Designing a minibinder against a pyrophosphokinase

The target is 2-amino-4-hydroxy-6-hydroxymethyldihydropteridine pyrophosphokinase from Candidatus Marinimicrobia.

Target sequence: MTLVALSLGSNLDQPETQVRQALTRIEQVFTNFRASSLYLTQPVGGPDQPDFVNAGAVIETSLEPAALMTYFHKLEVEFGREPSPERNLPRTLDIDLIFYGNTIHDAPELTIPHPRFHERRFVLEPLAEIAPQLIDPLSGKTIRQLLIDCPDQHRVFRTSH

Starting binder: DLDDLEDELVDLLVDLQLVKKALEKMAKAAASGGGDDSGDEMKKKLESLMEKVMEVHKILQEIFKVLKKLKKDKKDKKDKKKQ

All structures and binding effects here are computed estimates that still need testing by experiment.

If we swap K to D at binder positions 20 and 21, is binding stronger or weaker? Prediction: neither, so the starting binder remains the reference, our best design so far. Both positions lie in helix 1. D20 loses a faint touch on target M1, while D21 stays against target T31 but drops a hydrogen bond to the target's E27 backbone. That bond appears dispensable.

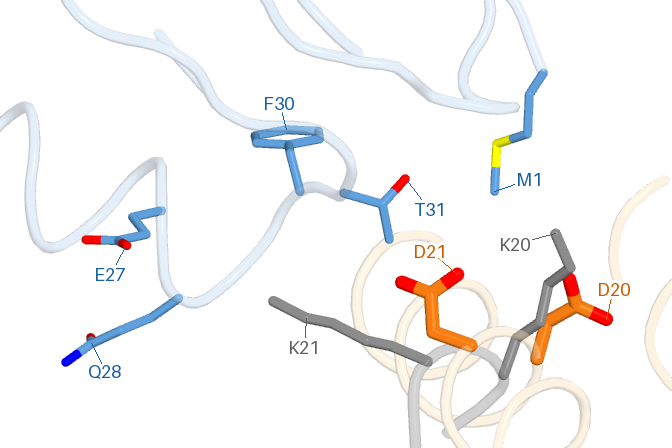
K to D at positions 20 and 21 near target M1, E27, Q28, F30 and T31, with old side chains gray, new ones orange and target residues blue. In every panel, a dashed line is a polar contact in that particular model; only those that persist from model to model count as bonds in the text.

Does swapping Q to F at position 61 and F to A at position 64 reduce affinity? Prediction: yes, sharply. In the reference's helix 2, Q61 hydrogen-bonds to the backbone of target S62 and E64, and F64 rests on target A66 and A67. The candidate has no reliable bound arrangement, perhaps because it sacrifices both a polar anchor and nonpolar bulk.

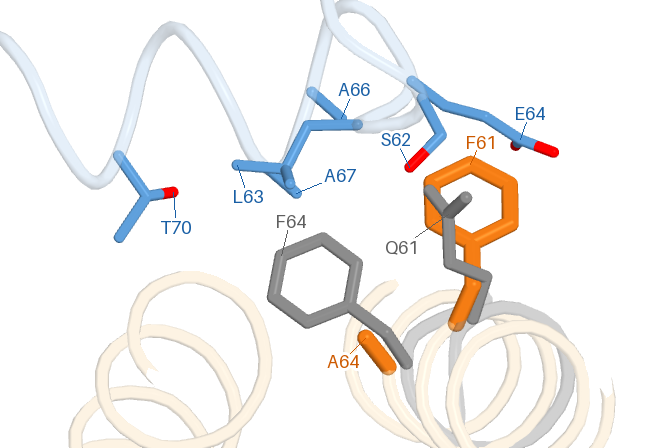
Q to F at position 61 and F to A at position 64, overlaid on the reference pose by target S62, L63, E64, A66 and A67.

Compared with the reference, does M to R at position 54 with F to M at position 64 improve binding? Prediction: no, it declines steeply. In helix 2, M54 only grazes target S62, while F64 covers the target's alanines. The replacements cannot be placed with confidence, so the contacts do not reveal which does the damage.

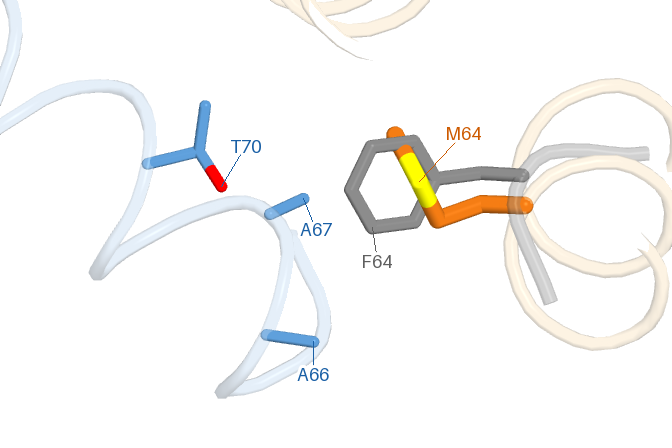
F to M at position 64, with target A66, A67 and T70.

Would V to P at position 10 and K to L at position 20 make a stronger or weaker binder? Prediction: much weaker. Binder V10 nestles against target A67, T70 and Y71, whereas K20 hardly reaches the target. No convincing complex emerges. Proline lacks the backbone hydrogen that helical bonding needs, so it may distort helix 1.

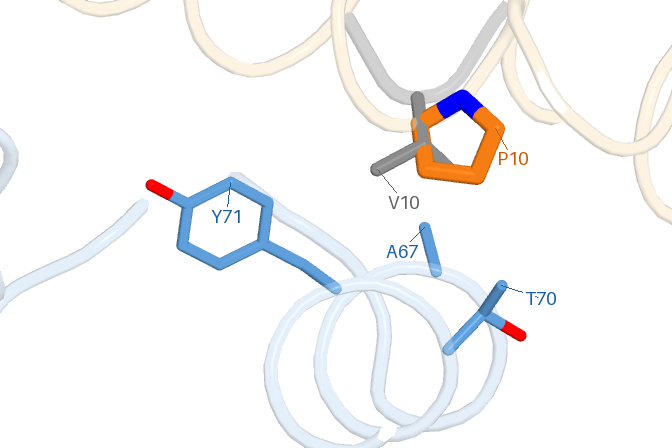
V to P at position 10, with target A67, T70 and Y71.

Does E to S at position 6 with K to R at position 65 lower affinity? Prediction: no, it stays about level, and the reference stands. In helix 1, the shorter S6 gives up a hydrogen bond to target T70. In helix 2, R65 keeps lysine's positive charge and its salt bridge to target E64.

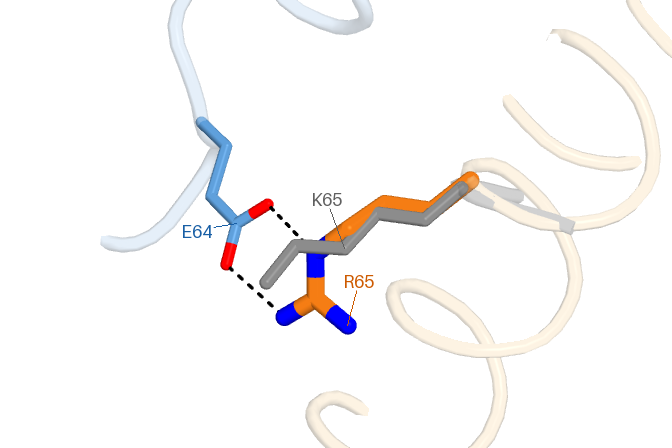
K to R at position 65, with target E64.

Does a candidate with K to Q at position 28 and H to M at position 57 bind better than the reference? Prediction: yes, and it becomes the reference. Position 28, in helix 1, has no lasting target contact either way. In helix 2, H57 hydrogen-bonds to target S62 and leans on L63, but M57 merely brushes them. Elsewhere, binder Q17 and M54 settle against target V29 and S62 respectively, and binder K21 bonds to the target's Q28 backbone, although binder D7 leaves target K74. The benefit may be indirect, as the swapped residues' own contacts do not explain it.

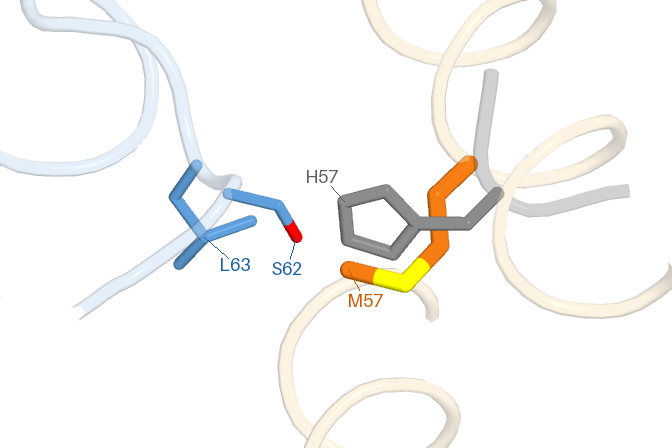
H to M at position 57, with target S62 and L63.

If we swap V to L at position 10 and K to N at position 21, is the binder stronger or weaker? Prediction: stronger, and both swaps carry forward. In the reference, V10 touches target T70 and Y71, and the longer leucine reaches A67 too. N21 remains against target T31, trading lysine's bonds to the target backbone at E27, Q28 and F30 for a bond at V29. Binder Q17 also gains hydrogen bonds to target T61 and S62. Fuller packing, a better-seated helix or both could be responsible.

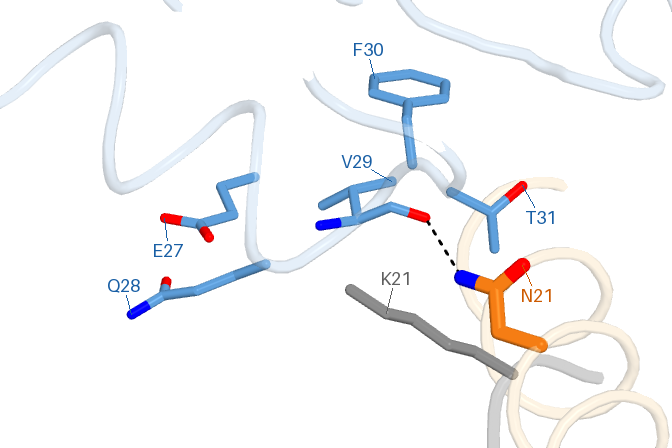
K to N at position 21, with target E27 through T31.

Does Q to A at position 17 with M to K at position 57 reduce affinity? Prediction: yes, greatly. Q17, in helix 1, hydrogen-bonds to target T61 and the S62 backbone, and binder M57 lies against that same serine. Alanine's side chain cannot form those bonds, and lysine adds a charge nearby. Either might explain why the candidate finds no dependable fit.

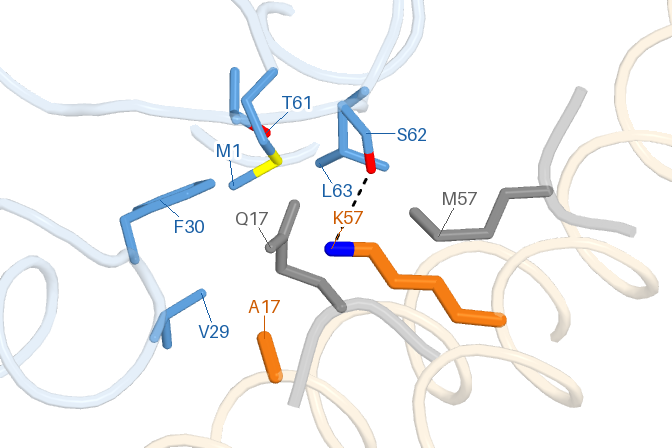
Q to A at position 17 and M to K at position 57, with target V29, F30, T61, S62 and L63.

Against the reference, is binding improved by L to E at position 10 and D to W at position 11? Prediction: no, it falls a long way. Glutamate puts charge where L10 meets a largely nonpolar patch, and next along helix 1, tryptophan removes D11's salt bridge to target K74. Both are plausible costs, though the new contacts are too uncertain to read.

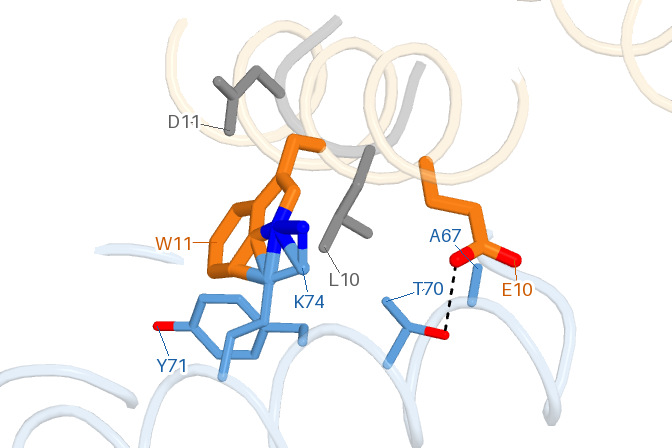
L to E at position 10 and D to W at position 11, with target A67, T70, Y71 and K74.

Would M to Y at position 57 and K to Y at position 68 strengthen or weaken binding? Prediction: weaken it considerably. Y57 adds hydrogen bonds to the backbone of target S62 and L63. Farther along helix 2, Y68 rests on target A66 in place of lysine's hydrogen bond to T70. Binder N21 also loses its bond to target V29. The losses may outweigh the gains, but they do not obviously explain so large a drop.

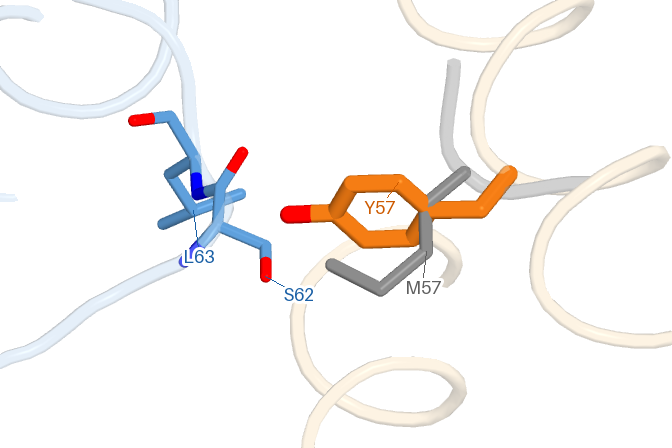
M to Y at position 57, with target S62 and L63.

Does L to Y at position 10 with F to K at position 64 cost affinity? Prediction: yes, a great deal. Binder L10 and F64 converge on the target helix around A67 and T70. Tyrosine may crowd this patch, and charged lysine probably covers it poorly, although no trustworthy pose is available to check.

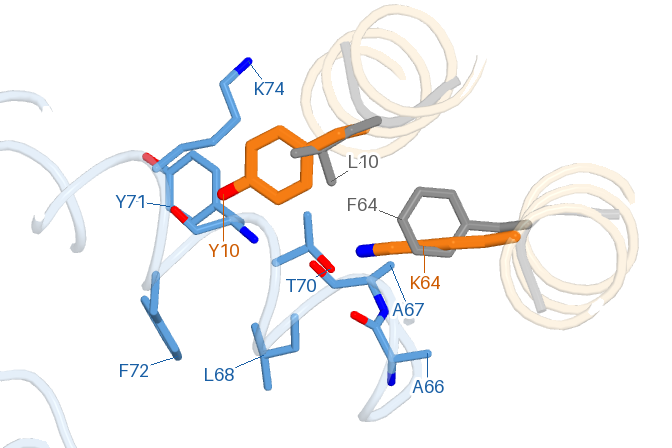
L to Y at position 10 and F to K at position 64, overlaid on the reference pose by target A66, A67, T70 and Y71.

Does D to N at position 11 with F to Y at position 64 improve on the reference? Prediction: no, binding declines markedly. Neutral N11 loses the salt bridge to target K74, though binder D7 picks it up. Y64 stays on target A66 and A67 but hydrogen-bonds to T70 instead of packing against it. The missing charge or the added hydroxyl could be at fault.

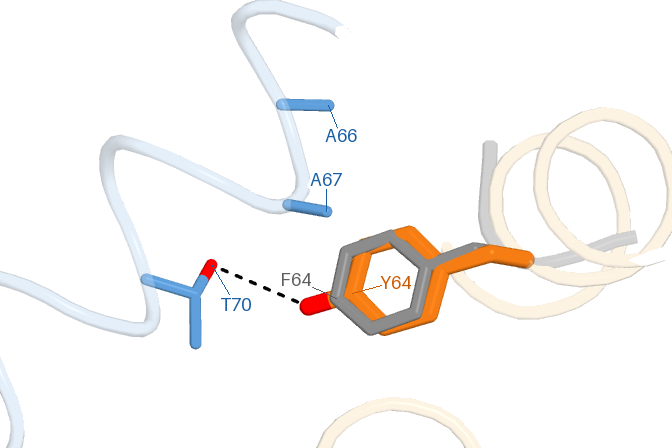
F to Y at position 64, with target A66, A67 and T70.

With L to P at position 10 and L to F at position 18, is the binder stronger or weaker? Prediction: far weaker. P10 touches target T70 and Y71 but misses A67, and F18, also in helix 1, loses leucine's hold on target V29. Binder N21 and K68 shed hydrogen bonds too. Proline may again strain the helix, and the larger ring may fit poorly.

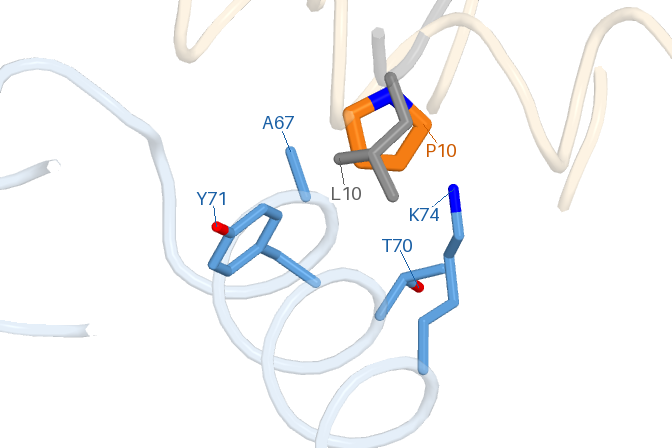
L to P at position 10, with target A67, T70, Y71 and K74.

Does K to V at position 20 with F to L at position 64 reduce affinity? Prediction: no, it is roughly unchanged, and neither swap is kept. V20 sits against target M1, as lysine does. L64 retains target A67 while letting go of A66 and T70, suggesting that a smaller nonpolar side chain can serve here, at least alongside V20.

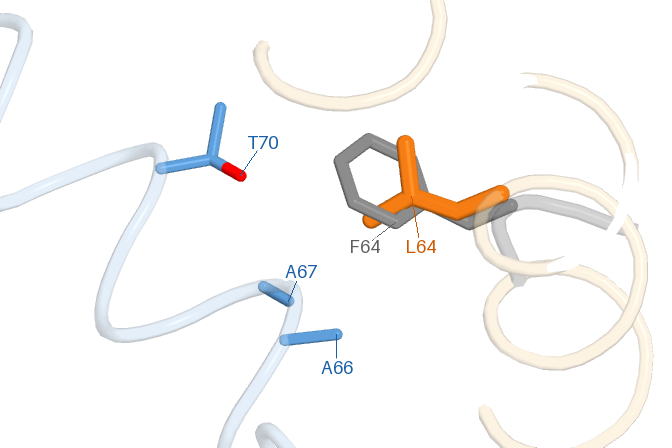
F to L at position 64, with target A66, A67 and T70.

Compared with the reference, does K to V at position 20 with M to E at position 54 improve binding? Prediction: yes, and both swaps are kept. V20 again meets target M1. Where M54 only skims the surface, E54 hydrogen-bonds to the target's M1 backbone and to S62, a natural role for a carboxylate. Binder E24 also gains a bond to target T31. These bonds may explain the gain, though neither swap is tested alone.

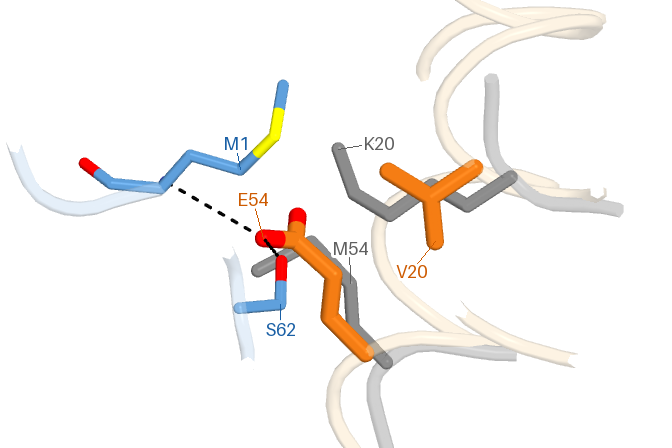
M to E at position 54 and K to V at position 20, with target M1 and S62.

This candidate is the best overall and is predicted to bind far better than the start. Its new residues are L10, V20, N21, Q28, E54 and M57.

Final binder: DLDDLEDELLDLLVDLQLVVNALEKMAQAAASGGGDDSGDEMKKKLESLMEKVEEVMKILQEIFKVLKKLKKDKKDKKDKKKQ

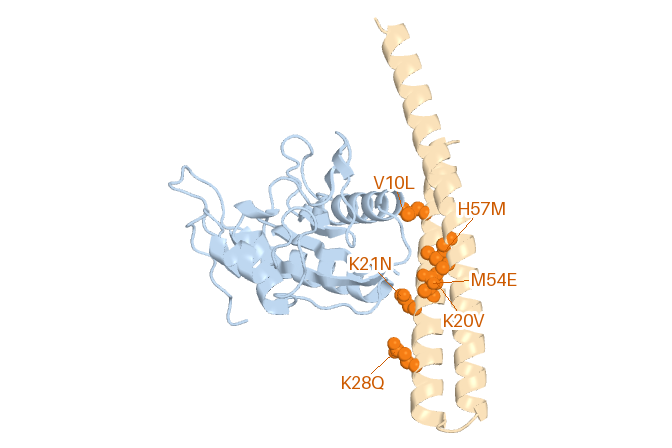
The final complex, with the target pale blue, the binder pale orange and changed side chains as orange spheres.

So what does this target want? The predictions favor nonpolar cover for its A66, A67, T70 and Y71, supplied by leucine at binder position 10 and phenylalanine, or perhaps leucine, at 64. Binder V14 and L18 extend that cover to target V29. Along the target's loops and exposed backbone, they favor hydrogen-bonding side chains, namely binder Q17, N21, E54 and Q61, with M57 alongside. At the edges, the modelled interface pairs a positive residue at binder position 65 with target E64, and an aspartate at 7 or 11 with target K74.

Because the swaps come in pairs, individual blame is tentative. Still, the predictions argue against proline, glutamate or tyrosine at binder position 10, tiny or polar residues at 64, tyrosines at 57 and 68 together, R54 combined with M64, and removing the glutamine at 17 or 61.